Substitutions in a minibinder against a HutD-family protein

The target is a HutD-family protein from Rhodospirillales.

Target sequence: MKIFKAQDYKETPWKNGGGITREIALKEDEDGFLWRLSIADVRTDGPFSSFPDRHRILTVVAGIGMRLKDRQTGAVIEALPQRPIDFRGDQGIDSELLAGPIQDFNVMFDPLRVKAEVRVLRDDTALSPPEGLNAVYCLSGAGKLDQQEIRAGETAIWDTGPGLALAVPGDTAILSIHLAIVG

Starting binder sequence: EKKSSEFDEEDYNEIKEEYGSDLKFVRKGDRLRVYLEYGVSRLFKLSKYKTFEEFKEQVYNELFGH

The predicted pose of the binder on its target:
Amino acid sequence: MKIFKAQDYKETPWKNGGGITREIALKEDEDGFLWRLSIADVRTDGPFSSFPDRHRILTVVAGIGMRLKDRQTGAVIEALPQRPIDFRGDQGIDSELLAGPIQDFNVMFDPLRVKAEVRVLRDDTALSPPEGLNAVYCLSGAGKLDQQEIRAGETAIWDTGPGLALAVPGDTAILSIHLAIVG
Amino acid sequence: EKKSSEFDEEDYNEIKEEYGSDLKFVRKGDRLRVYLEYGVSRLFKLSKYKTFEEFKEQVYNELFGH
């Protein structure tokens, strides 16, 4: 198990100046992309980039939230704090900040080759590891994975192994991610 | 239009110049790895892209987009 803190993330400023992407982890194989975990600072309204052949599960982890509008259909999804939403990577999305800058946690994956499950946990949970990669991000408060503390803004990543006990005390909230290669 | 099998160093230099970044390109057959500073990189399967412009746009999205 590896714990990532804010200073461990690989930061890339967007060319348009509207934000920063922090890559936490990436999986590729000989055929290319499989999945990515990242945190983005979104400072301005604007379009999302297109990522063909991918699916996204996005969770606002700081700030008030944003509205995502599909340019083609006019459909609107609100991305509110601690409420994962999913959409296709190739949707033409215009984003509008509800009230000031936000941070979002992104799980991006190839849906033909990867199965992704994302949950928000607010109570102590026994994590039974299915096959694949497991991650947690501490949304608020501080949690504990067996004997290891995880504080808000930190990410823990581990492969399939023995079960882990997740302690989620008080008003702590944990984003739980599981990624399995299925093809 | 140029097929992905015909992409070459002149094409890669065009991407470097347009994006203003010191990108590095390492090609092995149908696969191209593009490196950005500080250890960020992406692997592309070139045959997935119909045109050079489509590929160039995806390099931007992968390394600099959200």

All structures and binding outcomes described here are computed predictions, not laboratory measurements.

1. Problem: Binder Leu43 makes a backbone hydrogen bond to target Glu28. On the binder's second helix, Tyr60 touches target Lys15, and Asn61 meets target Ser49 and Ser50. After L43K, Y60F and N61R, how well does this variant bind? Solution: Probably far less well than before. The model cannot place it reliably, so no contacts reveal which substitution is responsible. The starting binder remains the parent sequence.

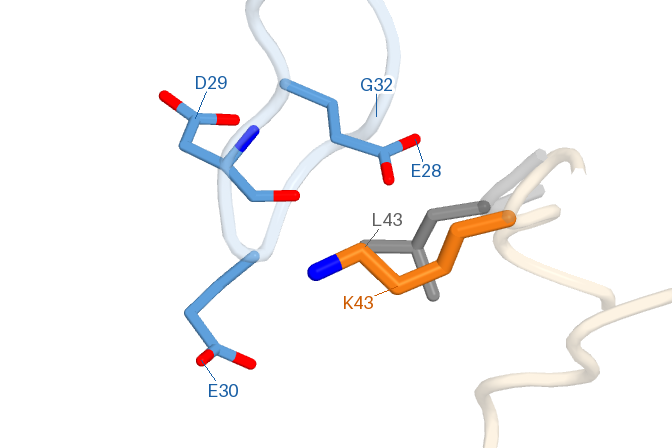
L43K near target Glu28 and Glu30, with the old side chain gray, the new one orange and target residues blue. Throughout, dashed lines are the polar contacts of just the one model drawn; the text counts only contacts that most of the models share.

2. Problem: Binder Arg33 and Glu62 form salt bridges with target Glu28 and Arg54, respectively. The binder's terminal His66 nestles against target Trp14, Ala40 and Phe48 and hydrogen-bonds to Asp104. What is the binding outcome of R33E, E62F and H66V? Solution: A large predicted reduction. No dependable complex emerges. Repulsion from target Glu28 and valine's inability to replace histidine's polar ring are both plausible causes.

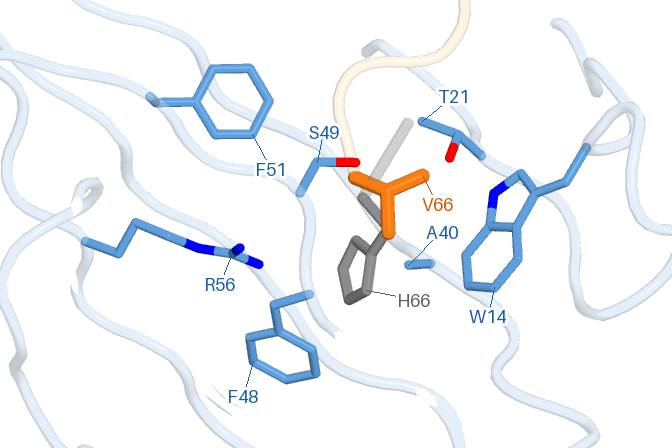
H66V among target Trp14, Ala40 and Phe48.

3. Problem: On the binder's strands, Arg31 engages target Glu30 and Asp31, while Arg42 pairs with target Glu23 but lies near target Arg36. Binder Glu62 meets target Phe51 and Arg54. What verdict would you give R31K, R42I and E62Y? Solution: Favourable; predicted binding goes up. Binder Tyr62 rests against target Phe33, Phe51 and Met108, hydrogen-bonding to Arg54 and, through its backbone, Arg36. Binder Lys31 retains target Glu30, and Ile42 makes only glancing contact. Covering a hydrophobic patch and relieving charge repulsion may outweigh the lost salt bridges, though the contributions cannot be separated. This variant becomes the parent sequence.

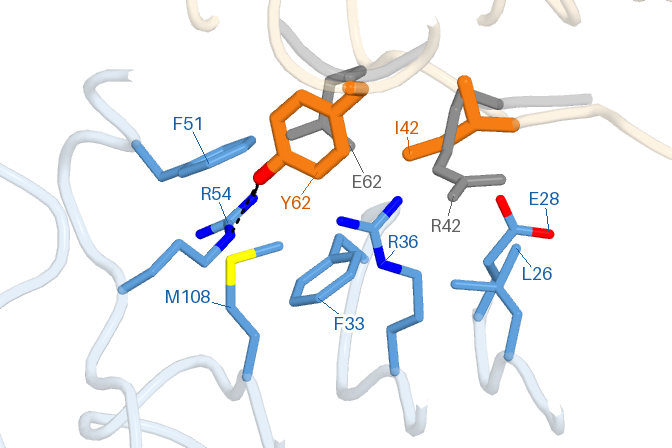
E62Y and R42I with target Leu26, Phe33, Phe51, Arg54 and Met108.

4. Problem: Binder Gly39 makes a backbone hydrogen bond to target Lys10. On the binder's second helix, Leu63 grazes target Thr12, and Phe64 lies against target Thr12 and Lys15. How would you describe the impact of G39V, L63D and F64S on binding? Solution: Strongly negative, most likely. The binder's placement becomes uncertain. Replacing hydrophobic residues with small polar ones may disrupt helix packing, and valine may not tolerate glycine's backbone geometry.

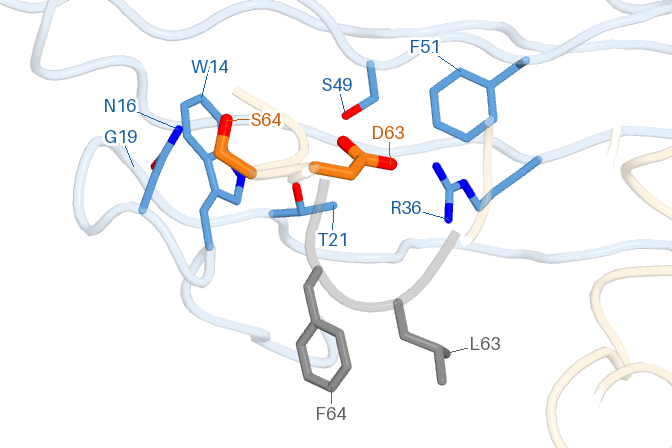
F64S and L63D overlaid on the parent's pose, with target Trp14, Thr21 and Phe51.

5. Problem: Binder Lys31 contacts target Glu30, binder Lys48 reaches from a loop to pair with target Asp53, and binder Tyr60 touches target Lys15. If we introduce K31A, K48P and Y60T, should we expect improvement? Solution: No, expect a steep decline. There is no trustworthy arrangement to inspect. The shorter side chains may fail to reach their partners, and proline may distort the loop.

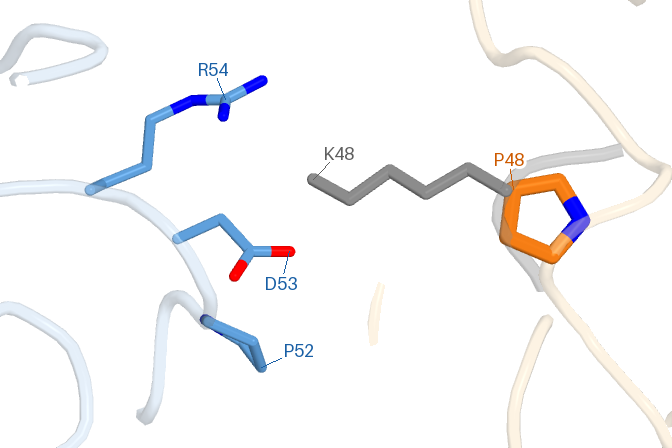
K48P beside target Pro52, Asp53 and Arg54.

6. Problem: Binder Ser21 hydrogen-bonds from a loop to target Lys15, which binder Phe64 also touches, and binder Arg33 pairs with target Glu28. After S21T, R33I and F64K, how well does the variant bind? Solution: Probably much less well than the parent sequence. Its position is unresolved. Isoleucine cannot keep the salt bridge, and the new lysine might repel target Lys15.

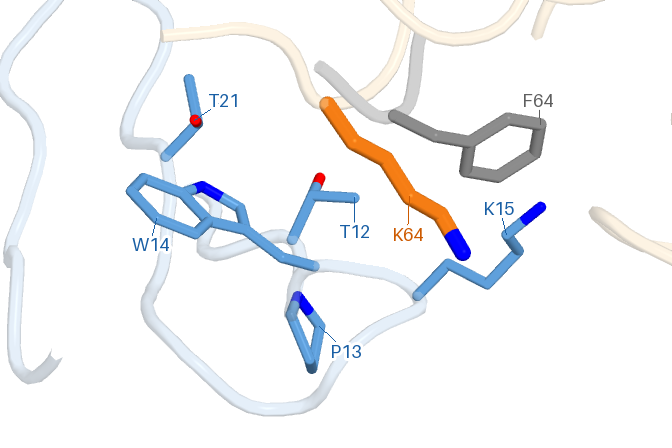
F64K near target Thr12, Trp14 and Lys15.

7. Problem: Tyr19, on the binder's first helix, makes a backbone hydrogen bond to target Lys15. Binder Arg33 and Phe64 still meet target Glu28 and Lys15, respectively. What is the binding outcome of Y19D, R33Y and F64E? Solution: A large computed reduction. The model finds no convincing fit. Although acids might seem suited to a nearby lysine, losing aromatic packing and the arginine's salt bridge may cost more.

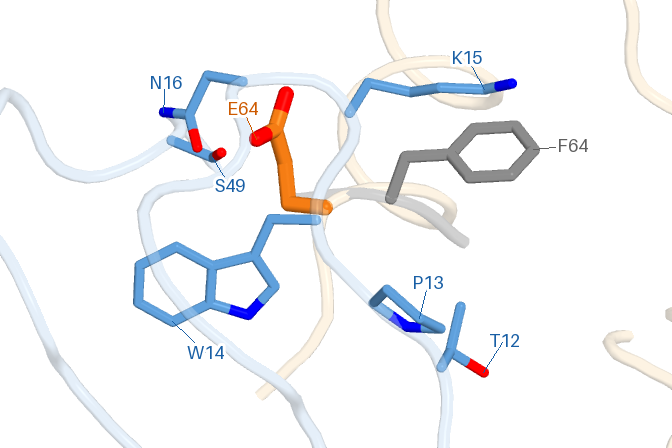
F64E overlaid on the parent's pose, near target Thr12 and Lys15.

8. Problem: Binder Gly20 brushes target Lys15. On the binder's strands, Leu36 rests on target Thr12, and Ile42 skims target Leu26, Glu28 and Phe33. What verdict would you give G20N, L36A and I42W? Solution: Unfavourable; modelled binding falls sharply. Binder Trp42 touches target Leu26 and hydrogen-bonds to Glu23, but binder Asn20 and Ala36 lack stable partners, and binder Gly39 and Val40 release target Lys10. The tryptophan's gains may be too small to offset a looser hold on that target strand.

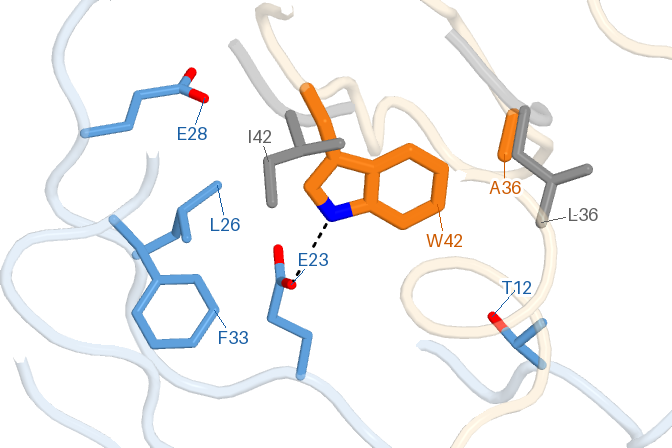
I42W and L36A with target Thr12, Glu23 and Leu26.

9. Problem: Binder Leu43 bonds through its backbone to target Glu28, binder Lys48 pairs with target Asp53, and binder His66 hydrogen-bonds to target Asp104. How would you describe the impact of L43F, K48L and H66W? Solution: Very negative, most likely. Binder Phe43 keeps its backbone bond and adds packing, while Trp66 extends to target Val42 and Leu58. However, the hydrogen bond to target Asp104 and the salt bridge to Asp53 disappear, suggesting that extra hydrophobic contact does not replace these polar pairings.

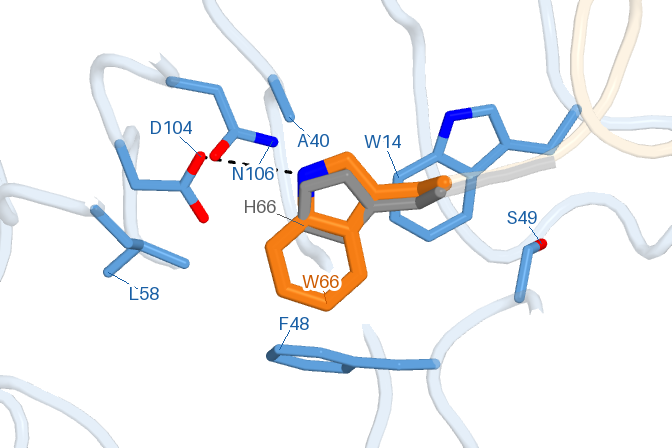
H66W among target Trp14, Phe48, Leu58 and Asp104.

10. Problem: Binder Lys48 pairs with target Asp53, binder Tyr62 covers target Phe33, Phe51 and Met108, and binder Phe64 touches target Thr12 and Lys15. Should we expect K48S, Y62S and F64Y to improve binding? Solution: No, expect a decline. The binder shifts: Ser48 has no steady partner, Ser62 bonds to target Ser49 and Ser50, and Tyr64 moves to target Pro47, Phe48 and Ser49. Losing the ring at binder position 62 may remove an anchor, but its effect is not isolated.

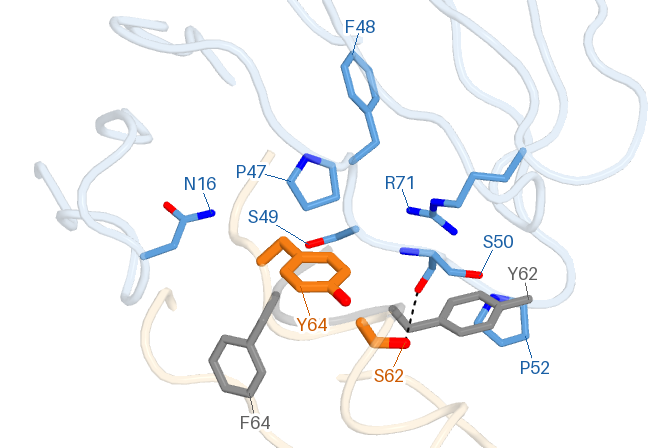
F64Y and Y62S near target Phe48, Ser49 and Ser50, with the parent overlaid on the variant's pose.

11. Problem: On the binder's strands, Lys31 contacts target Glu30 and Lys45 pairs with target Asp31. Binder Phe64 lies against target Thr12 and Lys15. After K31N, K45T and F64D, how well does the variant bind? Solution: Probably far less well than before. No reliable binding mode is found. Removing positive charges beside an acidic target loop could contribute, as could losing the aromatic ring.

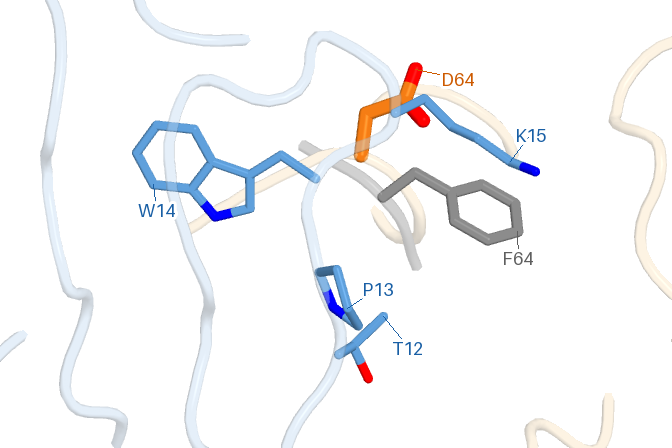
F64D overlaid on the parent's pose, beside target Thr12 and Lys15.

12. Problem: Glu14, on the binder's first helix, has no consistent target contact. Binder Leu36 and Phe64 both touch target Thr12, with the ring also meeting target Lys15. What is the binding outcome of E14L, L36N and F64Y? Solution: A large predicted improvement. Binder Asn36 hydrogen-bonds to target Thr12, binder Tyr64 preserves the ring's contacts, and binder Tyr38 settles against target Glu11, Thr12 and Pro13. An amide suits threonine's polar character and may help seat this edge. Binder Leu14 gains no steady partner, so contacts do not explain any role it has. All three substitutions enter the parent sequence, with individual credit unresolved.

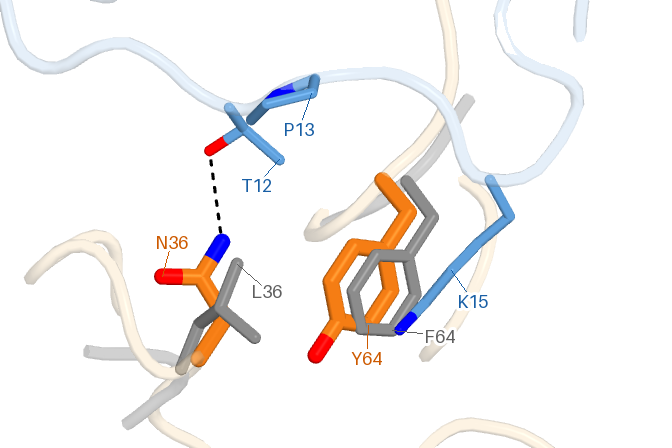
F64Y and L36N beside target Thr12, Pro13 and Lys15.

13. Problem: Binder Ile42 touches target Leu26, binder Tyr60 touches target Lys15, and binder His66 bonds to target Asp104. What verdict would you give I42L, Y60W and H66E? Solution: Unfavourable; predicted binding goes down. Binder Leu42 and Trp60 keep the same partners. Binder Glu66 gains a salt bridge to target Arg56 but sits near Asp104, where repulsion may outweigh that gain. Binder Tyr38 and Lys48 also lose some packing.

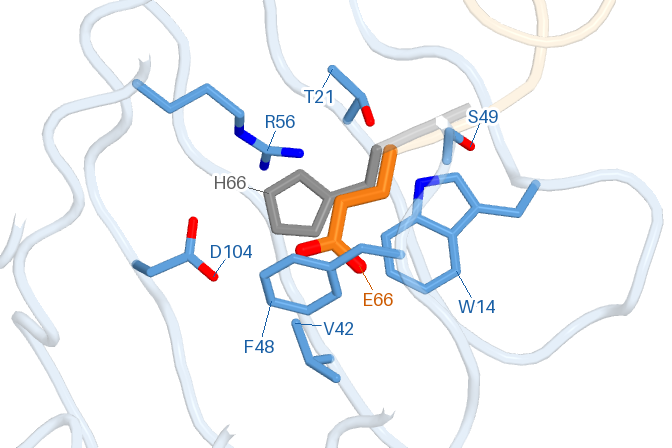
H66E with target Trp14, Phe48, Arg56 and Asp104.

14. Problem: Binder Lys31 contacts target Glu30, binder Asn61 meets target Ser49, Ser50 and Phe51, and binder Tyr64 covers target Thr12 and Lys15. How would you describe the impact of K31R, N61Q and Y64A? Solution: Strongly negative, most likely. Binder Arg31 regains its salt bridge to target Asp31, and binder Gln61 keeps the bond to target Ser50's backbone. Binder Ala64, however, only grazes the surface, and hydrogen bonds to target Lys10 and Arg54 vanish. The missing ring is a plausible contributor.

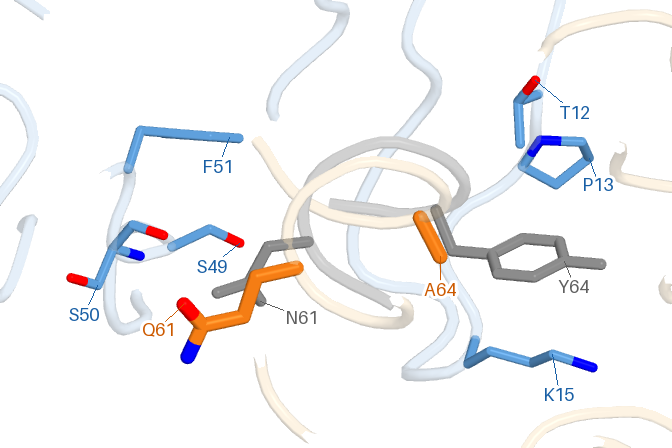
N61Q and Y64A with target Thr12, Lys15, Ser49 and Ser50.

15. Problem: Tyr38, in a binder loop, lies along target Glu11 to Pro13. Binder Asn61 bonds to target Ser50's backbone, and binder Tyr64 touches target Thr12 and Lys15. If we introduce Y38E, N61T and Y64L, should we expect improvement? Solution: No, expect a decline. Binder Glu38 scarcely reaches the target, and Thr61 loses the bond to target Ser50. Binder Leu64 retains target Lys15, adding a backbone bond, but gives up Thr12. Reduced packing and the loss of backbone bonds elsewhere may explain the result.

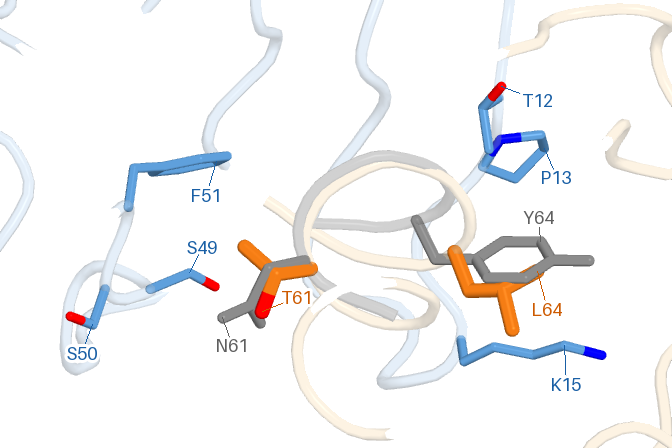
Y64L and N61T with target Thr12, Lys15, Ser49 and Phe51.

The best design is variant 12, carrying E14L, R31K, L36N, R42I, E62Y and F64Y. It is predicted to bind far better than the starting binder, with a confidently modelled interface.

Final sequence: EKKSSEFDEEDYNLIKEEYGSDLKFVRKGDKLRVYNEYGVSILFKLSKYKTFEEFKEQVYNYLYGH

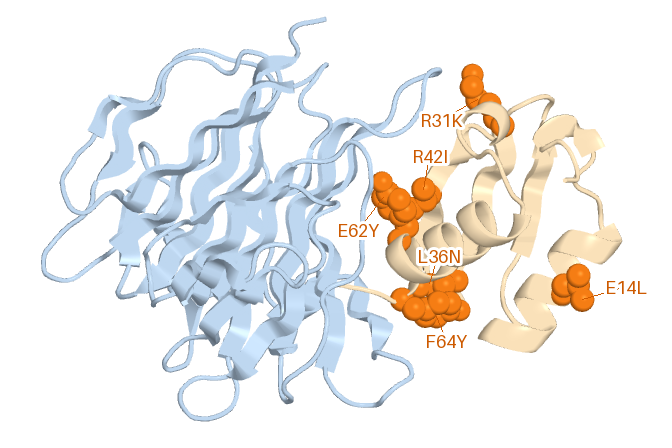
The final complex, with the target pale blue, the binder pale orange and side chains that differ from the start as orange spheres.

Because substitutions come in groups, preferences at single positions are inferences. The predictions favor a binder anchored by its C-terminal end: tyrosine at 62 against target Phe33, Phe51 and Met108, an aromatic ring at 64 over target Thr12 and Lys15, and histidine at 66, combining packing against target Trp14 and Phe48 with a hydrogen bond to Asp104.

Around these anchors, they favor asparagines at binder positions 36 and 61 for hydrogen bonds to target Thr12 and Ser50, tyrosine at 38 for packing, and a moderately sized hydrophobic residue at 42. Positive side chains at binder positions 31, 33 and 48 suit target Glu30, Glu28 and Asp53, respectively. The predictions disfavor small or charged residues at binder position 64, serine at 62, valine, tryptophan or glutamate at 66, and added bulk that comes at the expense of established hydrogen bonds.